Redesigning a nanobody against V-type ATP synthase subunit F

The target was V-type ATP synthase subunit F from a Thermoprotei archaeon: MLVDMLASLAGKFKNKLYSIMAGGILKVVFIGDKDTVTAFRLIGIEGIVVNSPSEMESRLSEVIRERKDVGLILLSDYYATDLMERINELRLKFAIPAITIVPSRRSRGEFKVDYKEVIKSALGLKV

The starting nanobody, numbered sequentially along its chain: QVQLQESGGGLVQAGGSLRLSCAASGSTSRIAAMGWYRQAPGKEREFVATILSNGRTVYADSVKGRFTISRDNAKNTVYLQMNSLKPEDTAVYYCAVAKMRSFGLLDVDDYWGQGTQVTVSS

Backbone model:
Amino acid sequence: MLVDMLASLAGKFKNKLYSIMAGGILKVVFIGDKDTVTAFRLIGIEGIVVNSPSEMESRLSEVIRERKDVGLILLSDYYATDLMERINELRLKFAIPAITIVPSRRSRGEFKVDYKEVIKSALGLKV
Amino acid sequence: QVQLQESGGGLVQAGGSLRLSCAASGSTSRIAAMGWYRQAPGKEREFVATILSNGRTVYADSVKGRFTISRDNAKNTVYLQMNSLKPEDTAVYYCAVAKMRSFGLLDVDDYWGQGTQVTVSS
């Protein structure tokens, strides 16, 4: 599903060096609360469950260092609000992976979040 | 806002080697990818190779095993080592850079060099 969306975008940007290659070779990973991980897994997104802001920071740093197949990291807002200075530092230091904070199911309670649209926005696509 | 200077093209016999260089200057922060395209007479421009800022490399199938892309981060320079050259590799080779416009992964601006001619004689 996400792979199909990225492949379609690569076709739309045929003459763009980055978009053609990024759409076919880079993965998306979500780091956050279990409930939101479950939602992302249902749409085919790899998820890493964390239970505290310090665990999120640890796993975020690990993914950046060790996962060269990852181009986009999504972070649960439930924990990420305690890490904003660190997240902004990493965003400026690294062009890849991109880092985006997304609404979590835990922060939103019963509010329904369309995670496909969240991913499109995080990729820099106009809605 | 990014300027690209290509060098290293020329005439070479089949089986030979060339090394292309492309230096980026200007506003070079947050470059996500540097790479090469080529265009032969009468053909569409085609992808050759790219190196991403995280070090990952990607090659077109037609050049795998013969071409190697590398990057000197201190100089913002990308290199294309072309070995075992064939007449079919004859083309104008264009350096390309993708620079992040914002924090969206696909939200990039592309910058292109003016091209350098590579001619492989049989």

All structures and outcomes here were computed, and none was measured by experiment.

Step 1. M100I, in CDR3, underperformed the starting design, the initial reference, in silico. Both methionine and isoleucine rested against target Ala95, so the contacts do not explain the drop. A flexible, unbranched side chain may simply fit better here.

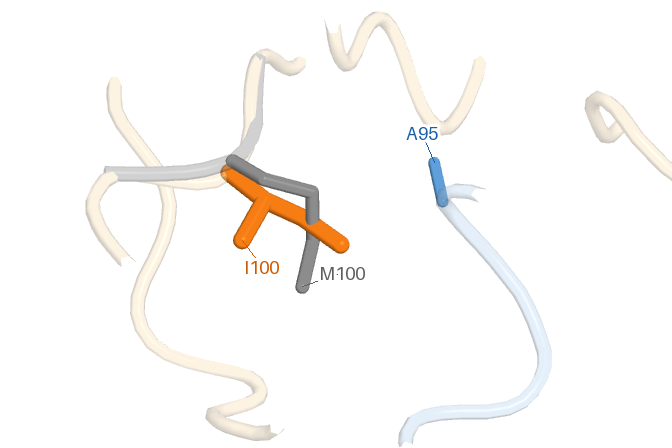
M100I beside target Ala95, with the old side chain in gray, the new one in orange and target residues in blue. In every panel, a dashed line is a polar contact in that particular model; the description keeps to bonds found in a majority of the models.

Step 2. L105R+L106R came out far behind in the prediction. These CDR3 leucines had both made backbone hydrogen bonds with target Leu123, and Leu105 also lay against the target's Tyr18, Gly71 and Ala98. The variant could not be placed reliably. Two charges probably suited this greasy patch poorly, though neither replacement can be blamed individually.

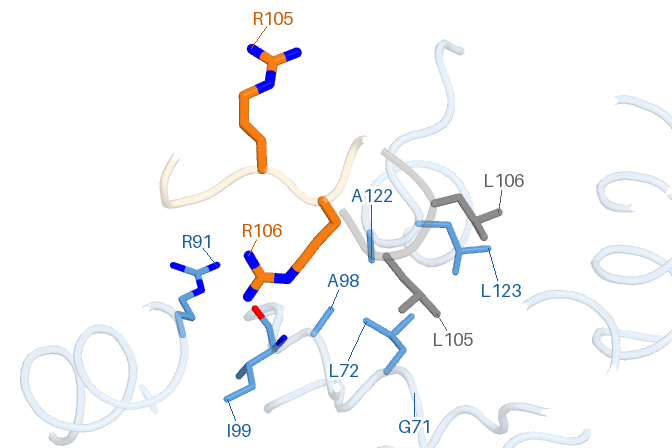
L105R+L106R laid onto the earlier pose, near target Gly71, Ala98 and Leu123.

Step 3. R56E, in CDR2, was predicted to be harmful. Arginine had touched target Ile25 and hydrogen-bonded to its backbone. Glutamate touched the target's Ile25 and Lys68 without that bond, and CDR3 lost contacts with target Leu17 and Leu92. A negative charge may be unwelcome beside backbone carbonyls and target Asp69.

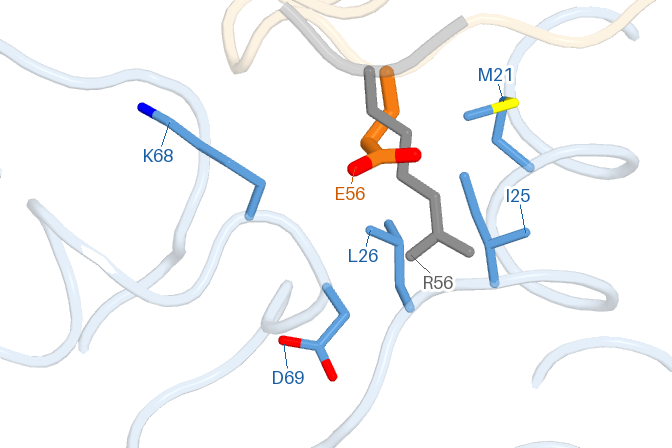
R56E among target Ile25, Lys68 and Asp69.

Step 4. With M100F, the design underperformed badly in silico. Methionine's contact with target Ala95 gave way to a complex with no dependable arrangement. A rigid ring may be even harder to accommodate here than isoleucine's branch.

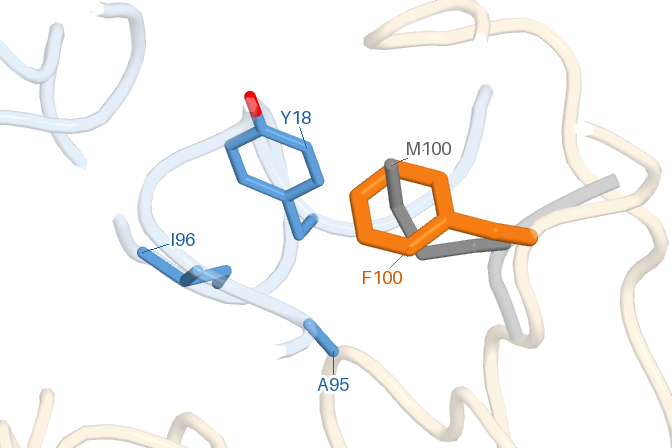
M100F near target Tyr18, Ala95 and Ile96.

Step 5. F103D, also in CDR3, was predicted to be very harmful. The phenylalanine had leaned on Arg91 and Leu92 in a target helix, and with aspartate the binder's placement became uncertain. Despite the nearby positive charge, this site seems to favor a broad nonpolar surface.

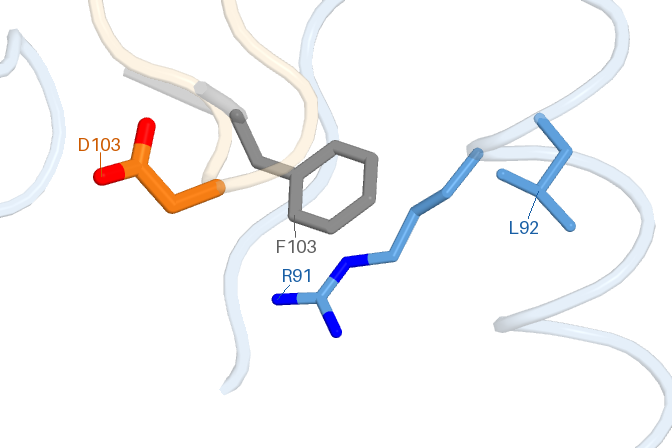
F103D laid onto the earlier pose, beside target Arg91 and Leu92.

Step 6. L52Q, in CDR2, came out behind in the prediction. Leucine had bridged the target's Leu26 and Ile96, whereas glutamine reached only Ile96. The binder shifted, losing contacts with target Leu17 and Met21 and the hydrogen bond to target Ile25. A polar amide was likely a poor match for two aliphatic neighbors.

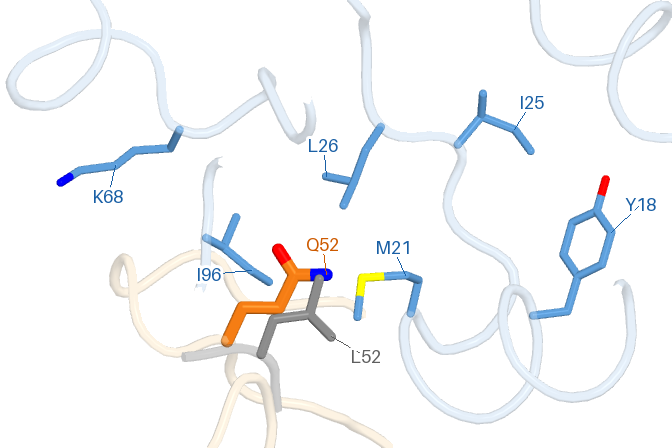
L52Q near target Ile25, Leu26 and Ile96.

Step 7. N54D left the design far behind in the prediction. This CDR2 asparagine had touched the target's Lys68 and Ile96 and hydrogen-bonded to the Lys68 backbone. No convincing complex emerged with aspartate. It is nearly the same shape but charged and unable to donate a side-chain hydrogen bond, which may account for the loss.

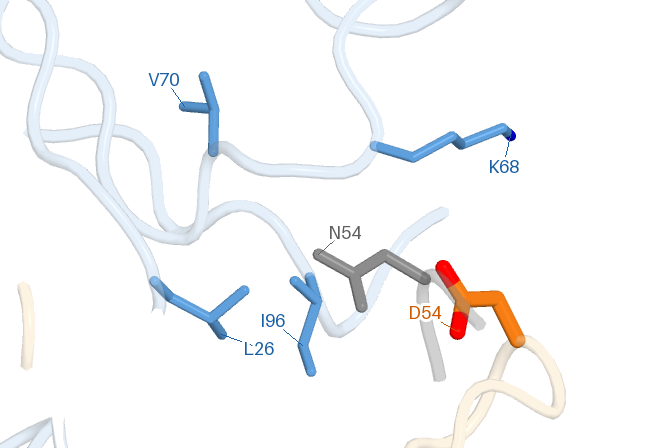
N54D among target Leu26, Lys68, Val70 and Ile96.

Step 8. L106T underperformed the reference in silico. The CDR3 leucine's side-chain contact and backbone bond with target Leu123 both disappeared, leaving threonine against target Gly124. Contacts elsewhere were gained as well as lost. Threonine was probably too small and polar to anchor the loop.

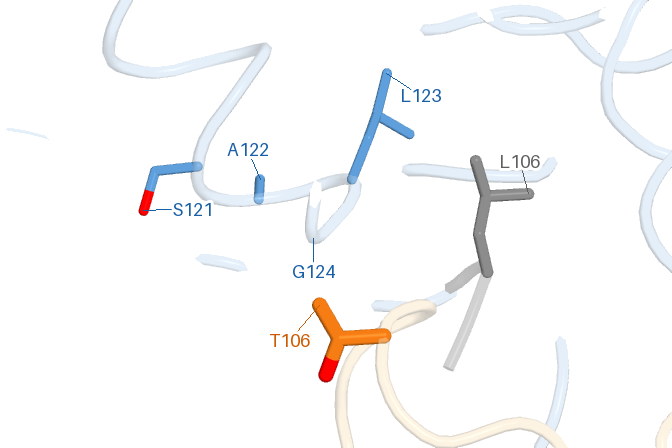
L106T near target Leu123 and Gly124, with the old binder laid onto the new pose.

Step 9. A33L+L106F came out far ahead in the prediction and became the reference. In CDR1, Ala33 had touched target Tyr18, while Leu33 met target Lys16 and Leu17. In CDR3, Phe106 kept the backbone bond to target Leu123 and extended its side-chain contacts from that residue to the target's Leu6, Leu17, Tyr18, Met21 and Leu125. The binder shifted, and its Ser53 gained a hydrogen bond to the backbone of target Ile96. Filling a hydrophobic pocket with the ring is a plausible explanation, but neither replacement was tested alone.

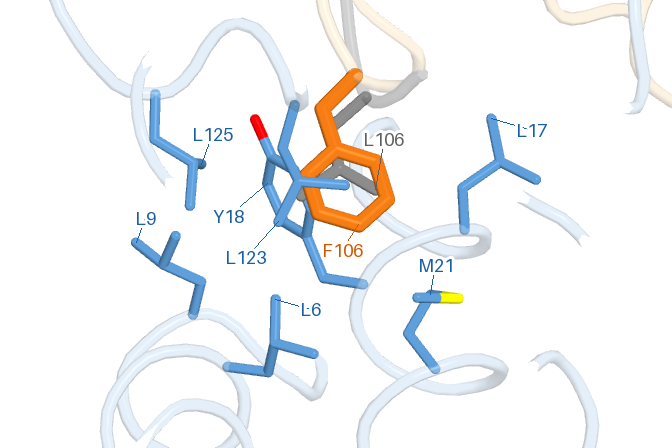
L106F among target Leu6, Leu17, Tyr18, Met21, Leu123 and Leu125.

Step 10. L52D+V58I, both in CDR2, heavily underperformed the new reference in silico. Leu52 had contacted the target's Ile20, Leu26 and Ile96, and Val58 its Ile20 and Ile25. The variant had no trustworthy placement. Given step 6, a charge at position 52 is the likelier cause, although the larger isoleucine may have contributed.

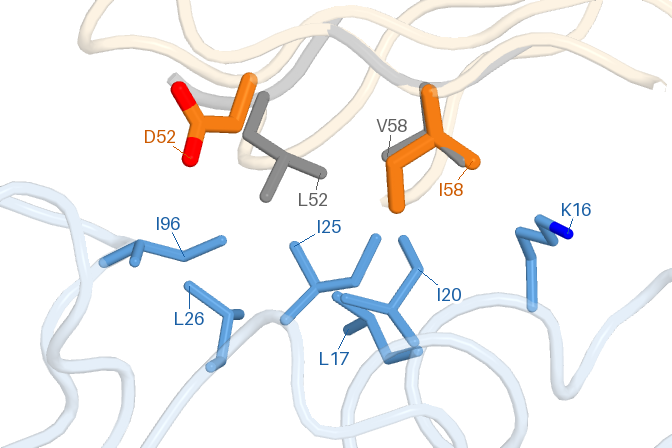
L52D+V58I laid onto the earlier pose, near target Ile20, Ile25, Leu26 and Ile96.

Step 11. G104R was predicted to be helpful and was carried forward. The CDR3 glycine had only grazed target residues 122 to 124, whereas arginine settled against target Ala122 and Gly124. No salt bridge appeared, so the benefit may have come from the added surface of its long side chain.

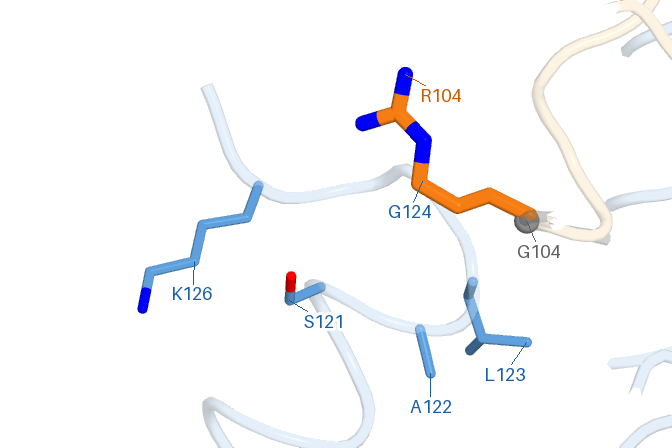
G104R near target Ala122, Leu123 and Gly124.

Step 12. R56K came out level in the prediction, and the reference stayed. Lysine kept the contact with target Ile25 but dropped the hydrogen bond to its backbone, suggesting that this CDR2 bond was dispensable.

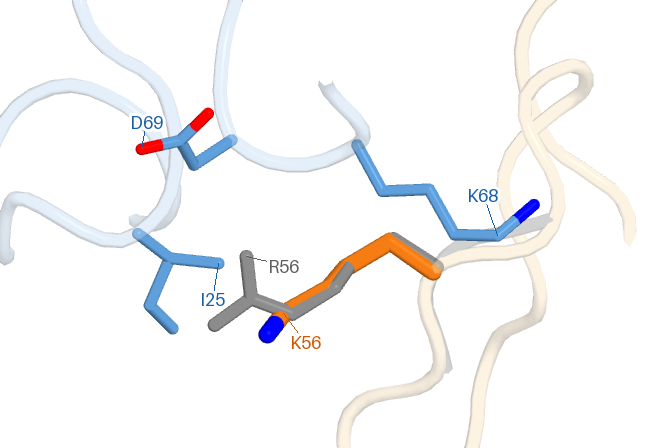
R56K beside target Ile25, Lys68 and Asp69.

Step 13. V97F, at the base of CDR3, was predicted to be harmless, with no gain to carry forward. Both side chains merely brushed target Phe13, so the added ring apparently found little to grip.

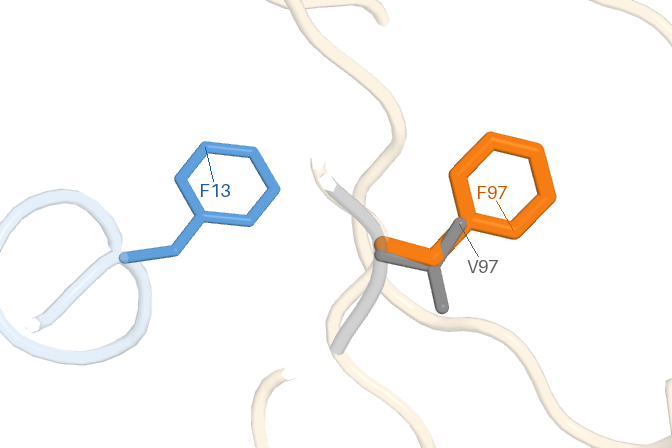
V97F near target Phe13.

Step 14. R56L performed about like the reference in silico and was not kept. Leucine gave up arginine's hydrogen bond but touched target Leu26 as well as Ile25. With both lysine and leucine tolerated, the setback in step 3 more likely reflected glutamate's charge than the missing bond, although that test used an earlier reference.

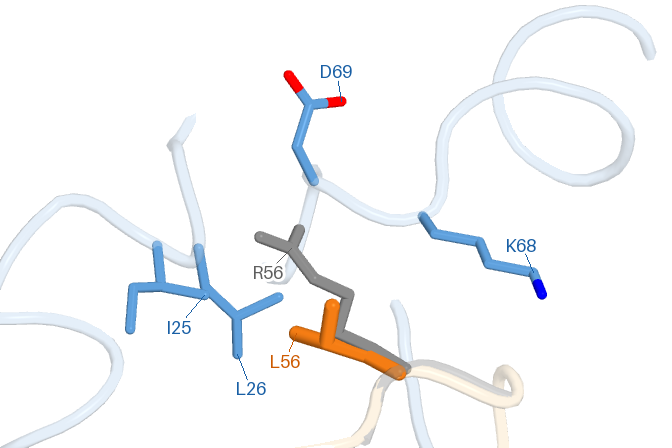
R56L among target Ile25, Leu26, Lys68 and Asp69.

Step 15. A96Q, at the base of CDR3, outperformed the reference in silico and replaced it. Alanine had touched target Phe13, yet glutamine made no lasting contact with the target. Binder Leu105 gained target Gly71 while losing target Leu17 and its backbone bond with target Leu123, and binder Val108 reached target Asn15. The loop may have settled differently, but these contacts do not clearly explain the gain.

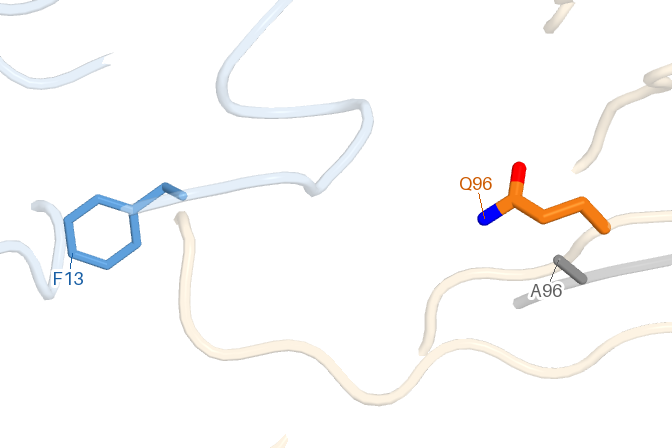
A96Q near target Phe13.

Step 16. D110G was predicted to be harmless but no better, so the reference stood. The CDR3 aspartate had scarcely reached target Asn15, and glycine made no persistent contact. In this arrangement, the side chain seemed to contribute little.

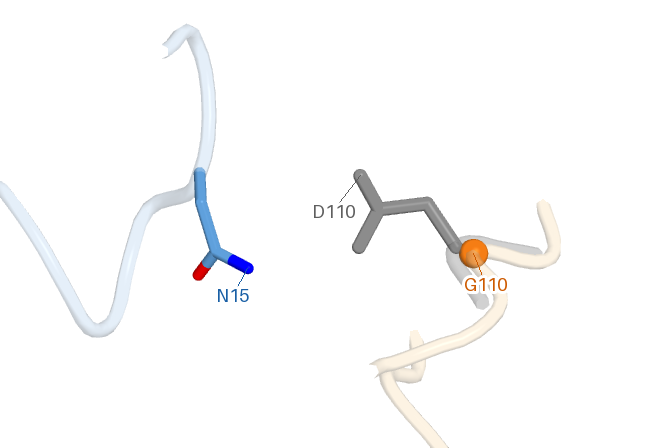
D110G near target Asn15.

The best design, from step 15, carried A33L+A96Q+G104R+L106F and came out far ahead of the start, with a confidently predicted interface. Its sequence was: QVQLQESGGGLVQAGGSLRLSCAASGSTSRIALMGWYRQAPGKEREFVATILSNGRTVYADSVKGRFTISRDNAKNTVYLQMNSLKPEDTAVYYCQVAKMRSFRLFDVDDYWGQGTQVTVSS

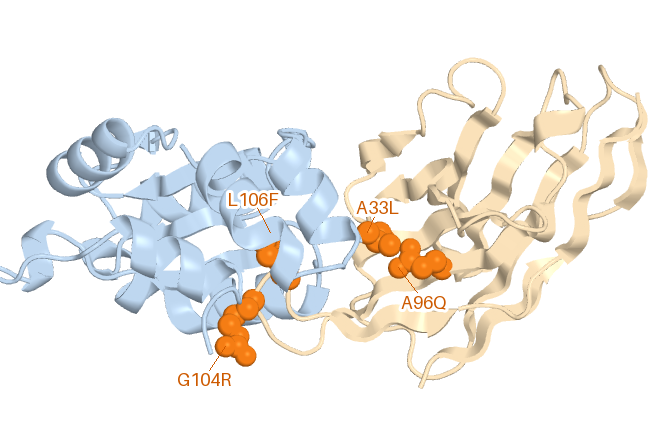
The final complex, with the target in pale blue, the binder in pale orange and side chains that differ from the start as orange spheres.

For this target, the predictions favor a hydrophobic CDR3. The best model placed Phe106 among the target's Leu6, Leu17, Tyr18, Met21, Leu123 and Leu125, with Leu105 alongside and both making backbone bonds to target residues 122 and 123. Phe106 arrived with Leu33 in CDR1, so the evidence supports them as a pair. Also favored are a nonpolar ring at 103 against target Arg91 and Leu92, flexible methionine at 100 against target Ala95, arginine at 104 along target Ala122 and Gly124 and, for unclear reasons, glutamine at 96.

In CDR2, the predictions favor hydrophobic Leu52 between target Leu26 and Ile96, and neutral Asn54 bonding to the backbone of target Lys68. Position 56 accepts arginine, lysine or leucine, and binder positions 97 and 110 tolerated the replacements tried. The predictions argue against acidic residues at 54, 56 and 103, polar ones at 52, threonine at 106, paired arginines at 105 and 106, and branched or aromatic side chains at 100.